Biochemist: The site on Drosophila barrier-to-autointegration factor is a largely helical surface rich in carboxylates, with a few nonpolar side chains among them. How does an antibody Fv cover acidic groups that water already solvates so well?

The target sequence is: MSGTSQKHRNFVAEPMGNKSVTELAGIGETLGGRLKDAGFDMAYTVLGQYLVLKKDEELFKDWMKEVCHASSKQASDCYNCLNDWCEEFL

The starting Fv is: VH: QVQLVQSGAEVKKPGASVKVSCKASGYTITKYSMNWMRQAPGQGLEWMGWIKDSGDYRTYADKFQGRVTFTLDTSISTAYMELSRLRSDDTAVYYCARLLIKRGYYDSYWGQGTLVTVSS VL: DVVMTQSPLSLPVTLGQPASISCRSSQSLLAGSGRIRLHWYLQKPGQSPQLLIYLASNRDSGVPDRFSGSGSGTDFTLKISRVEAEDVGVYYCMQHDRFTSTFGQGTKLEIK

Folding the sequences together gives this model.
């Protein structure tokens, strides 16, 4: 098994509940700290922004780069994680 | 309507590589994962992995890791599967398929298959 | 890795009679969402596989109602209430959990 991280698989496996933003794929302690400082401390707050942007991939990745200085890879990982979660649960 | 049309049959020598194409129409290829399967003569179906064009988002089955590469050319709506260091037991029909899971729904579209024969 | 096991592997059936195919998975296929990620395909001679049943029990569009799927957890069954000549082919169960896919070995249905 390769390609998709265990963090991604764990996140998509169940409802997100009150999980910290740092449980999202692509978001470690550094980006998580920046997101928390910007008011996005729960995974569901980042989901909220993803939904406000109507799941638009480029807009969401641009927001990630703006709000927490995510790399292209980190932004993609987070987008794919949320997209897969939404396809599963929403 | 969704269609997946694959490249024609190929004959290869052991040690060579093969690249099978899968041209998609009726949807935007970047929005859904593209799966690859194969079926050796007289045998069952075997999943090889998938690719989705969003960063480096792809998965290879462990058996094929290191020998298979999936790529997309979005300008011509075409997916590719390249298998290297071919062996005689790689002789099979190779399929591309769009397999989609959504809440309460599952969707499946397959290409027609591409026979790859590996022989001395 | 999820292992999918079908039985029987060969199924000769008289026209008009019922047929039943079993599929067992090595792990529960019940997703956290409540979905059962088990699908059934038919591969007719010389053709690509075609979807029959998705999410254990839902018939795909255009599939006759003589086909039905059932089961939960690890044990699944495909039933054909009355076999017709057009039903000849190889039946596969498949798990597809978004990240990986695994097929059963196939069950070859033949008219005796």
């Amino acid at each position: 098994m390769s390609g998709t991280s265990q963090k991604h698989r764990n996140f998509v496996a169940e409802p997100m509940g009150n999980k910290s933003v740092t449980e999202l794929a692509g978001i470690g302690e550094t980006l998580g700290g920046r997101l928390k400082d910007a008011g996005f401390d729960m995974a569901y707050t980042v989901l909220g922004q993803y939904l406000v942007l109507k799941k638009d991939e480029e807009l969401f990745k641009d927001w990630m780069k703006e709000v927490c200085h995510a790399s292209s890879k980190q932004a993609s990982d987070c987008y794919n994680c949320l997209n897969d979660w939404c396809e599963e649960f929403l | 309507q969704v269609q997946l049309v694959q490249s024609g049959a190929e004959v290869k020598k052991p040690g060579a590589s093969v690249k099978v194409s899968c041209k998609a129409s009726g949807y935007t290829i970047t929005k859904y994962s593209m799966n690859w399967m194969r079926q050796a003569p007289g045998q069952g179906l075997e999943w090889m992995g998938w690719i989705k064009d969003s960063g480096d988002y792809r998965t290879y089955a462990d058996k094929f890791q290191g020998r298979v590469t999936f790529t997309l050319d979005t300008s011509i709506s075409t997916a590719y599967m390249e298998l290297s260091r071919l062996r005689s037991d790689d002789t099979a029909v190779y399929y591309c398929a769009r397999l989609l899971i959504k809440r309460g729904y599952y969707d499946s579209y397959w290409g027609q298959g591409t026979l790859v024969t590996v022989s001395s | 890795d999820v292992v999918m096991t079908q039985s029987p592997l060969s199924l000769p059936v008289t026209l008009g009679q019922p047929a039943s195919i079993s599929c067992r998975s090595s792990q529960s296929l019940l997703a956290g969402s409540g979905r059962i990620r088990l699908h059934w395909y038919l591969q007719k001679p010389g053709q690509s596989p075609q979807l029959l049943i998705y999410l254990a029990s839902n018939r795909d569009s255009g599939v006759p109602d003589r086909f039905s799927g059932s089961g939960s957890g690890t044990d699944f069954t495909l039933k054909i209430s009355r076999v017709e000549a057009e039903d000849v082919g190889v039946y596969y169960c498949m798990q597809h959990d978004r990240f990986t896919s695994t097929f059963g070995q196939g069950t070859k249905l033949e008219i005796k």

Structural biologist: It has to offer them replacement partners. The structures here are modeled, and every effect on binding is a prediction rather than a measurement. H: and L: mark the heavy and light chains, target residues have no prefix, and numbering is sequential along each chain.

At the start, L:Arg35, L:Arg37 and L:Arg98 form salt bridges with Glu88, and L:Arg98 also pairs with Asp84 and Glu87. H:Tyr57 hydrogen-bonds to His8 and Asp84, while L:Phe99 rests against Thr4, His8, Arg9 and Val12. Each round is compared with the incumbent, the best design so far.

Biochemist: What does H:Tyr57→Asn do in CDR-H2?

Structural biologist: It brings a large predicted loss. Besides its hydrogen bonds, the tyrosine lies against His8, Asn80 and Asp84. Asparagine is polar too, but may be too short to span that patch. The variant has no reliable docking arrangement, so this remains an inference.

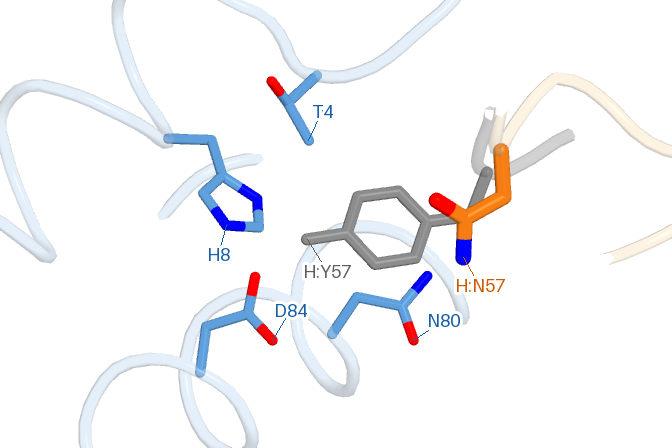
H:Tyr57→Asn beside Thr4, His8, Asn80 and Asp84, with the old side chain gray, the new one orange and target residues blue. Throughout, dashed lines are the polar contacts of just the one model drawn; the discussion ignores those that don't recur across predictions.

Biochemist: How about H:Asp53→Ser + H:Tyr57→Arg + L:Arg35→Asn + L:Ala56→Val, across CDR-H2, L1 and L2?

Structural biologist: Predicted binding is essentially unchanged, so the start stays. H:Arg57 gives up the tyrosine's hydrogen bonds but forms a salt bridge with Asp84 and still meets Asn80. L:Asn35 only grazes Glu88, and neither H:53 nor L:56 steadily touches the target. The Fv shifts, gaining CDR-H2 hydrogen bonds to Glu57, Tyr79 and Asn83, while L:Phe99 leaves His8 and Val12. These changes may cancel out.

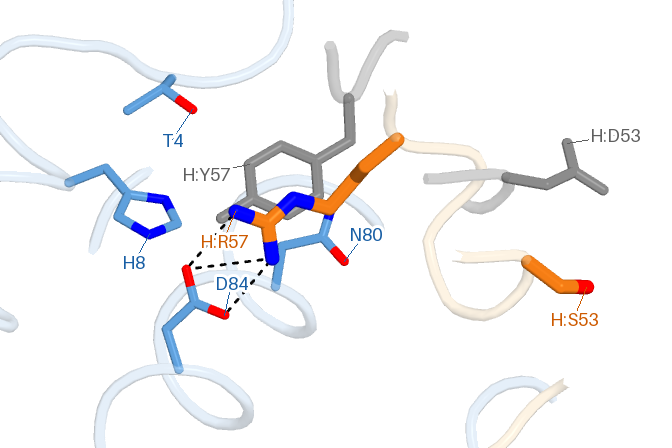
H:Tyr57→Arg + H:Asp53→Ser, with Thr4, His8, Asn80 and Asp84.

Biochemist: And H:Tyr57→Arg + L:Ser33→Asn, the latter in CDR-L1?

Structural biologist: Again the prediction is level, and neither is kept. The arginine pairs with Asp84 as before. L:Ser33 hydrogen-bonds to Glu88 and nestles against it and Phe89; asparagine bonds to the Glu88 backbone and retains the Phe89 contact. Both replacements seem to preserve enough of the original roles.

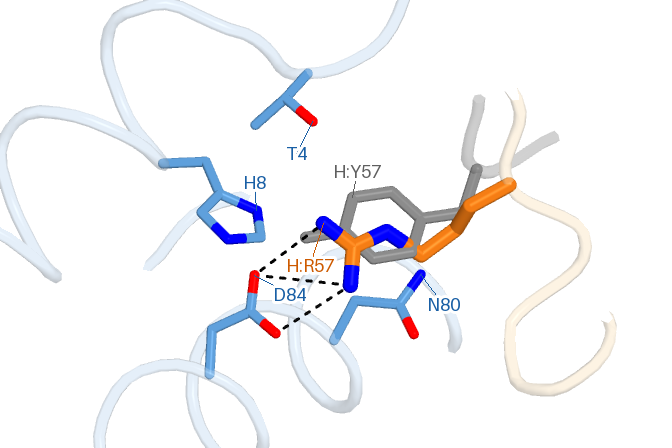
H:Tyr57→Arg near Thr4, His8, Asn80 and Asp84.

Biochemist: What comes of H:Tyr57→Arg + H:Arg58→Leu + H:Leu100→Tyr + L:Ala31→Ser?

Structural biologist: A predicted gain, and all four enter the incumbent. In CDR-H3, H:Tyr100 leans on Glu87 where leucine has no steady partner. In CDR-L1, L:Ser31 supplies a hydroxyl that bonds to Glu88, which alanine only brushes. H:Lys102 also reaches Glu87, and H:Arg103 bonds to the Phe89 backbone. H:Arg57 pairs with Asp84, while H:58 still just skims the target's N-terminus. Fuller engagement of the glutamates is a plausible cause, but no mutation is isolated.

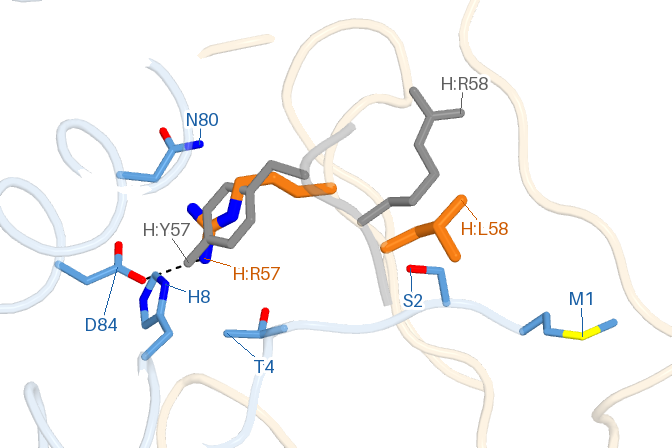
H:Tyr57→Arg + H:Arg58→Leu, with Met1, Ser2, Thr4, His8, Asn80 and Asp84.

Biochemist: Next is H:Thr28→Asp + H:Lys31→Ile + H:Tyr100→Leu + L:Ser33→Gly.

Structural biologist: The predicted loss is large, with no dependable placement of the Fv. The first two positions, in CDR-H1, have no steady target contacts in the incumbent. The other mutations remove the ring against Glu87 and a hydroxyl bonded to Glu88, making them the likelier culprits.

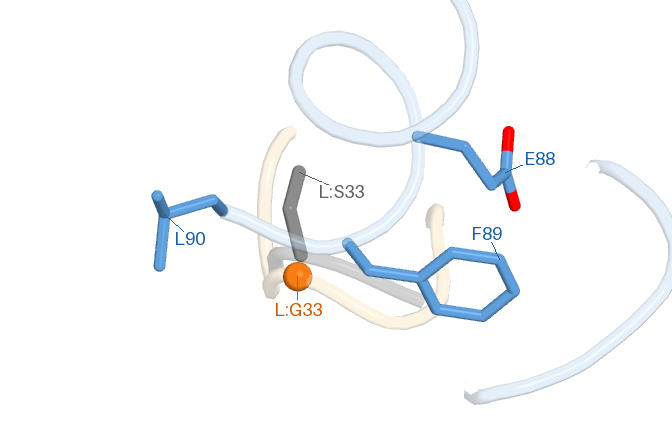
L:Ser33→Gly near Glu88, Phe89 and Leu90, with the old binder overlaid on the new pose.

Biochemist: What about H:Lys52→Leu + L:Gly32→Phe + L:Arg35→Asn + L:Arg98→Met?

Structural biologist: That set gives a large predicted loss. In CDR-L3, L:Met98 touches Val12 and Asp84 but cannot replace the arginine's salt bridges to Glu87 and Glu88. L:Asn35 lets go of Glu88, and H:52, in CDR-H2, loses a faint contact with Asn83. L:Phe32 trades a backbone hydrogen bond to Ala13 for packing against Glu14, Pro15 and Phe89. Added nonpolar contact apparently fails to compensate for leaving carboxylates short of partners.

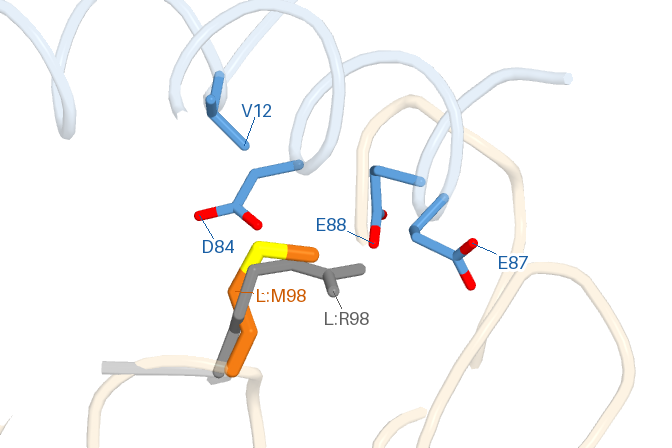
L:Arg98→Met among Val12, Asp84, Glu87 and Glu88.

Biochemist: How does H:Arg57→Tyr + H:Leu58→Ile fare?

Structural biologist: It suffers a large predicted loss, and no trustworthy pose emerges. The Asp84 salt bridge is removed, and a beta-branched neighbor might alter the loop. But tyrosine fits here in the starting design and H:Leu58 hardly meets the target, so contacts don't explain the result.

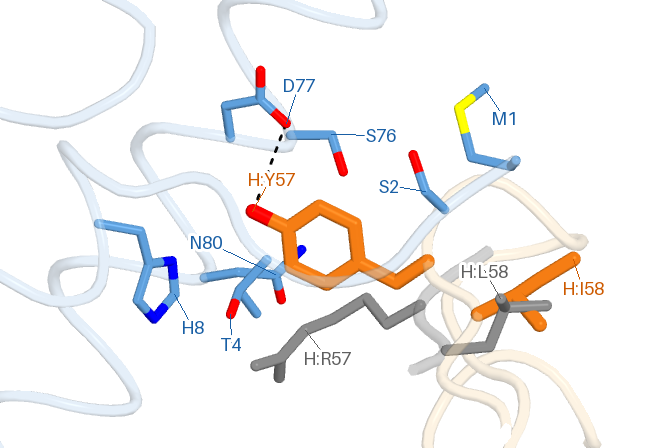
H:Arg57→Tyr + H:Leu58→Ile, with Met1, Ser2, Thr4, His8, Ser76, Asp77 and Asn80.

Biochemist: And H:Ile101→Leu + L:Arg35→Asn, in CDR-H3 and CDR-L1?

Structural biologist: This pair yields a predicted gain and becomes the incumbent. Either isomer at H:101 only brushes Glu87, while L:Asn35 surrenders a salt bridge to Glu88 and a hydrogen bond to its backbone. The contacts offer no reason for the gain, and neither mutation can claim it alone. That particular salt bridge does appear dispensable.

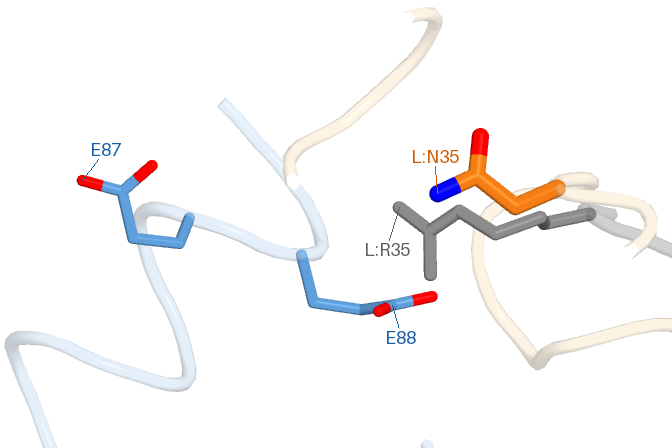
L:Arg35→Asn beside Glu87 and Glu88.

Biochemist: What follows from H:Leu58→Thr + L:Ser31→Met?

Structural biologist: A predicted loss. H:58 stays at the fringe, near Ser2 and Gly3. L:Met31 lies against Glu88 without the serine's hydrogen bond, L:Ser33 loses its bond to the Glu88 backbone, and H:Tyr100 and H:Lys102 come off Glu87. I suspect a small donor suits this carboxylate better than a long nonpolar chain.

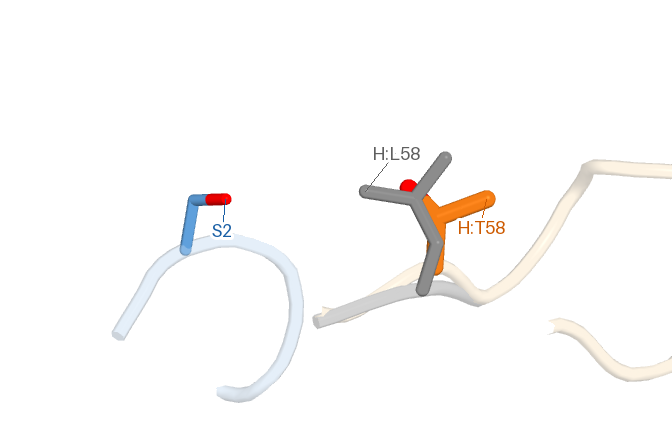
H:Leu58→Thr near Ser2.

Biochemist: What does H:Asp53→Ser do by itself?

Structural biologist: It makes no appreciable predicted difference and isn't retained. Serine removes a negative charge near the target's Glu57, which should ease repulsion, and hydrogen bonds appear from H:Asp56 to Ser76 and H:Thr59 to Ser2. However, H:Tyr100 slips off Glu87, perhaps offsetting them.

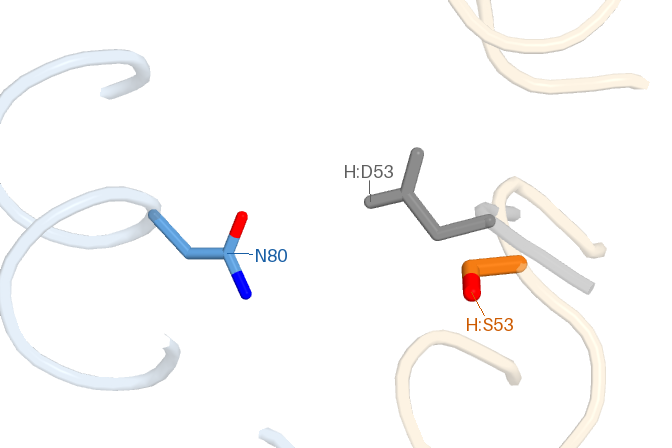
H:Asp53→Ser, shown with Asn80.

Biochemist: Staying in CDR-H2, what about H:Lys52→Ser + H:Thr59→Leu?

Structural biologist: Here there is a large predicted loss, without a credible bound arrangement. H:Thr59 hydrogen-bonds to the Ser2 backbone, which a leucine side chain cannot do. H:Lys52 scarcely reaches Asn83, though its charge may complement the acidic surface. Either mutation could be responsible.

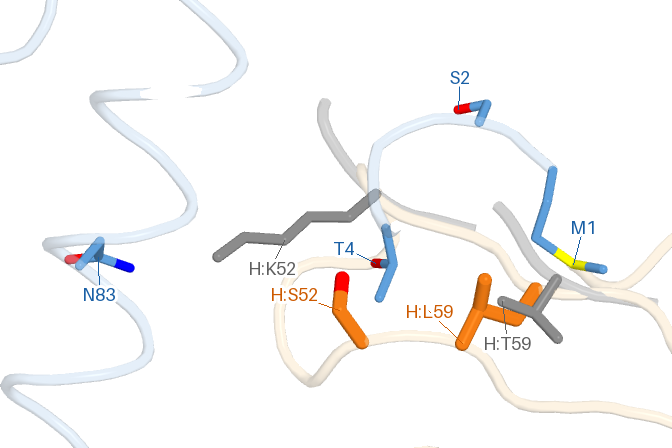
H:Lys52→Ser + H:Thr59→Leu, with Met1, Ser2, Thr4 and Asn83.

Biochemist: And H:Gly104→Asn in CDR-H3?

Structural biologist: The prediction is a tie, so glycine stays. Neither residue engages the target steadily. H:Thr59, H:Tyr60 and the framework's H:Gln65 pick up contacts with Met1 or Ser2, but such contacts at a chain end may be worth little.

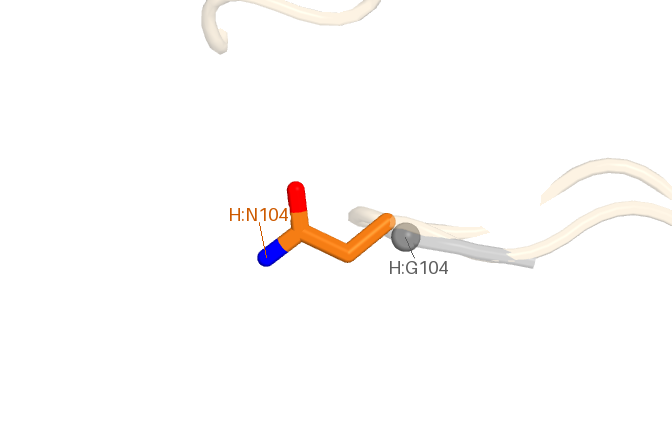
H:Gly104→Asn, with no target residue close enough to draw.

Biochemist: How does H:Lys31→Ser in CDR-H1 compare?

Structural biologist: Predicted binding holds steady, and the incumbent stands. Neither side chain has a lasting target partner, consistent with a position outside the interface. Elsewhere, H:Leu58 settles against Ser2 and H:Lys102 leaves Glu87.

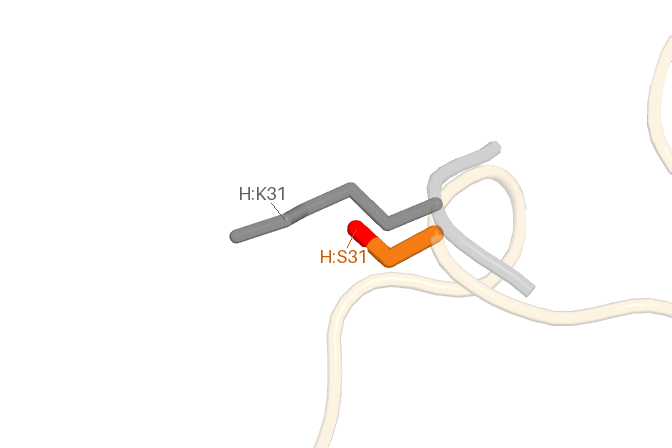
H:Lys31→Ser, with no target residue within drawing range.

Biochemist: What happens with H:Arg57→Tyr + L:Arg37→Tyr?

Structural biologist: Neither a gain nor a loss is predicted, so the pair is set aside. H:Tyr57 exchanges the salt bridge for hydrogen bonds to His8 and Asp84. In CDR-L1, L:Arg37 has no steady contact in this incumbent, whereas tyrosine touches and hydrogen-bonds to Glu88. Possibly balancing that, L:Arg98 loses its packing against Glu88, and H:Tyr100 and H:Lys102 lose theirs against Glu87.

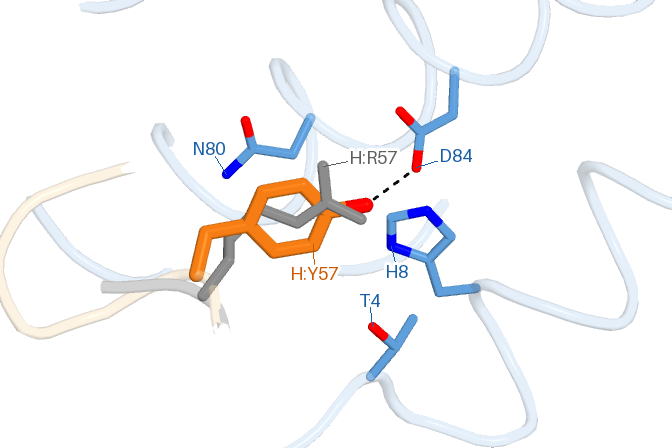
H:Arg57→Tyr beside Thr4, His8, Asn80 and Asp84.

Biochemist: And H:Arg57→Tyr alone?

Structural biologist: A slight predicted gain makes it the incumbent. Arginine contacts Asn80 and pairs with Asp84; tyrosine spreads across Thr4, His8 and Asn80 while hydrogen-bonding to His8 and Asp84. A ring with a polar tip seems to suit this mixed patch a little better. Since the same mutation accompanies a large loss alongside H:Ile58 in an earlier incumbent, its surroundings probably matter.

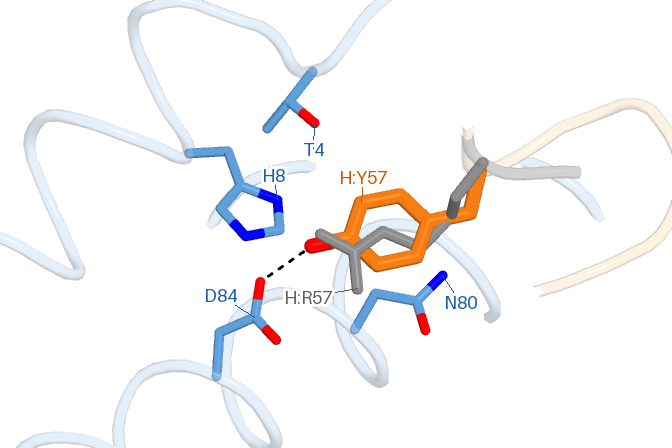
H:Arg57→Tyr among Thr4, His8, Asn80 and Asp84.

Biochemist: What does L:Ser33→Arg do?

Structural biologist: It causes a large predicted loss. Serine hydrogen-bonds to both the side chain and backbone of Glu88. Arginine keeps only the Phe89 contact and forms no salt bridge, despite the nearby acid. L:Ser31 also loses its bond to Glu88, and H:Arg103 releases Phe89. The bulky side chain probably disrupts a close-fitting polar network, and a new salt bridge between H:Asp56 and Lys73 doesn't rescue it.

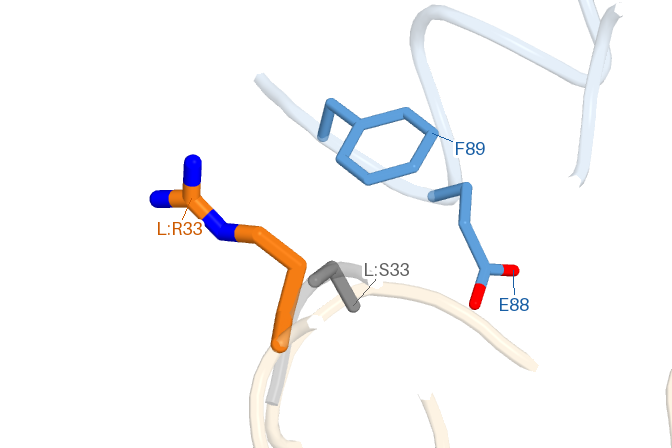
L:Ser33→Arg next to Glu88 and Phe89.

Biochemist: How about H:Lys52→Leu + H:Tyr100→Gln?

Structural biologist: The result is a large predicted loss, with a pose too uncertain to interpret. The pair removes a positive charge lightly touching Asn83 and Asp84, along with the aromatic surface against Glu87. Both could matter, but their effects can't be separated.

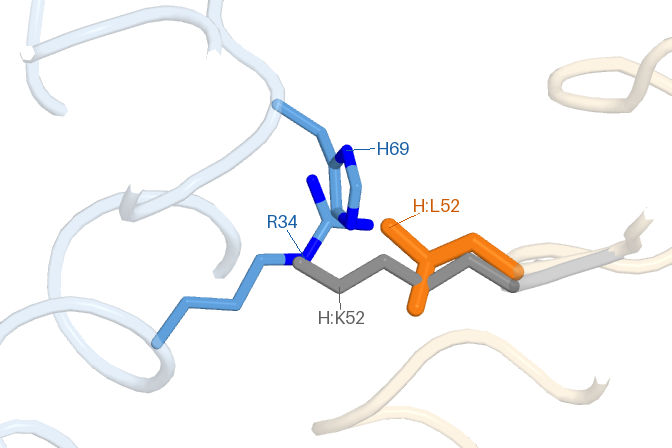
H:Lys52→Leu with the target's Arg34 and His69, the old binder overlaid on the new pose.

Biochemist: And H:Arg103→Val + L:Ser33→Arg?

Structural biologist: That also comes out as a large predicted loss. In CDR-H3, valine preserves the main-chain hydrogen bond to Glu87 and touches Glu88 and Phe89, but gives up Leu90 and the bond to the Phe89 backbone. The hydrogen bonds from L:31 and L:33 to Glu88 vanish again. Because L:Arg33 is so costly alone, valine's share is unclear.

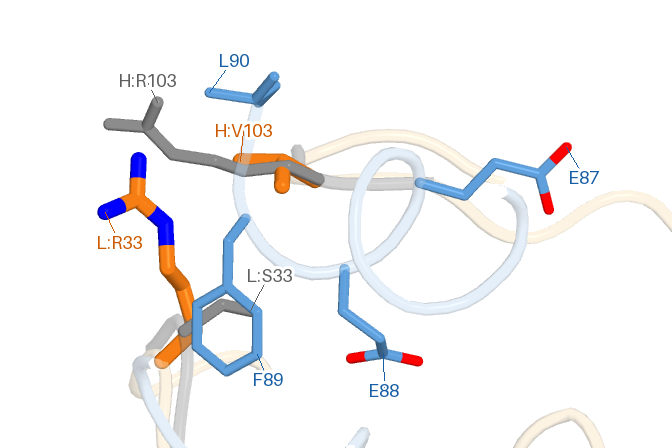
H:Arg103→Val + L:Ser33→Arg, with Glu87, Glu88, Phe89 and Leu90.

Biochemist: Which design is best overall?

Structural biologist: The incumbent, which differs from the start by H:Arg58→Leu + H:Leu100→Tyr + H:Ile101→Leu + L:Ala31→Ser + L:Arg35→Asn, with H:57 back at tyrosine. It shows a large predicted gain over the start, and its interface is modeled with confidence.

Its sequence is: VH: QVQLVQSGAEVKKPGASVKVSCKASGYTITKYSMNWMRQAPGQGLEWMGWIKDSGDYLTYADKFQGRVTFTLDTSISTAYMELSRLRSDDTAVYYCARLYLKRGYYDSYWGQGTLVTVSS VL: DVVMTQSPLSLPVTLGQPASISCRSSQSLLSGSGNIRLHWYLQKPGQSPQLLIYLASNRDSGVPDRFSGSGSGTDFTLKISRVEAEDVGVYYCMQHDRFTSTFGQGTKLEIK

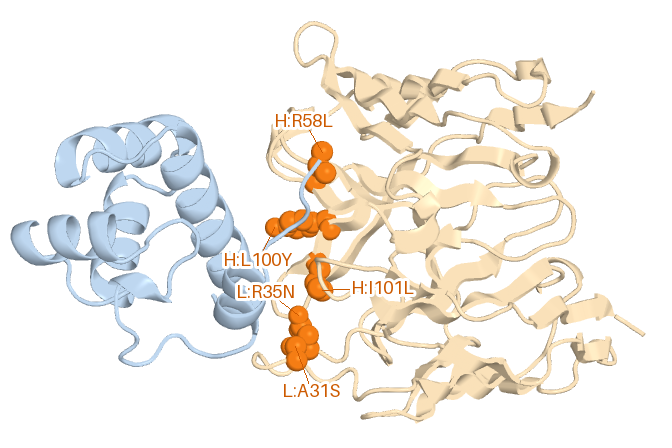
The whole final complex, with the target pale blue, the binder pale orange and side chains that differ from the start as orange spheres.

Biochemist: So what does this target want from a binder?

Structural biologist: The predictions favor well-placed partners for Asp84, Glu87 and Glu88. That means small hydrogen-bond donors at L:31 and L:33 for Glu88, arginine at L:98 to pair with both glutamates, and H:Tyr100 and H:Lys102 against Glu87. H:Arg103 holds the target's C-terminal end, and aromatic L:Phe99 covers the patch around His8 and Val12, though several of these preferences rest on contacts or combined mutations. At H:57, they favor a long side chain that can bond to Asp84, with tyrosine slightly ahead of arginine.

They disfavor asparagine at H:57 and arginine at L:33 most clearly. Replacing H:Lys52, H:Thr59, H:Tyr100, L:Ser31 or L:Arg98 also looks risky, although those losses all involve other mutations. Even on this acidic surface, positive charge appears useful only where the side chain fits.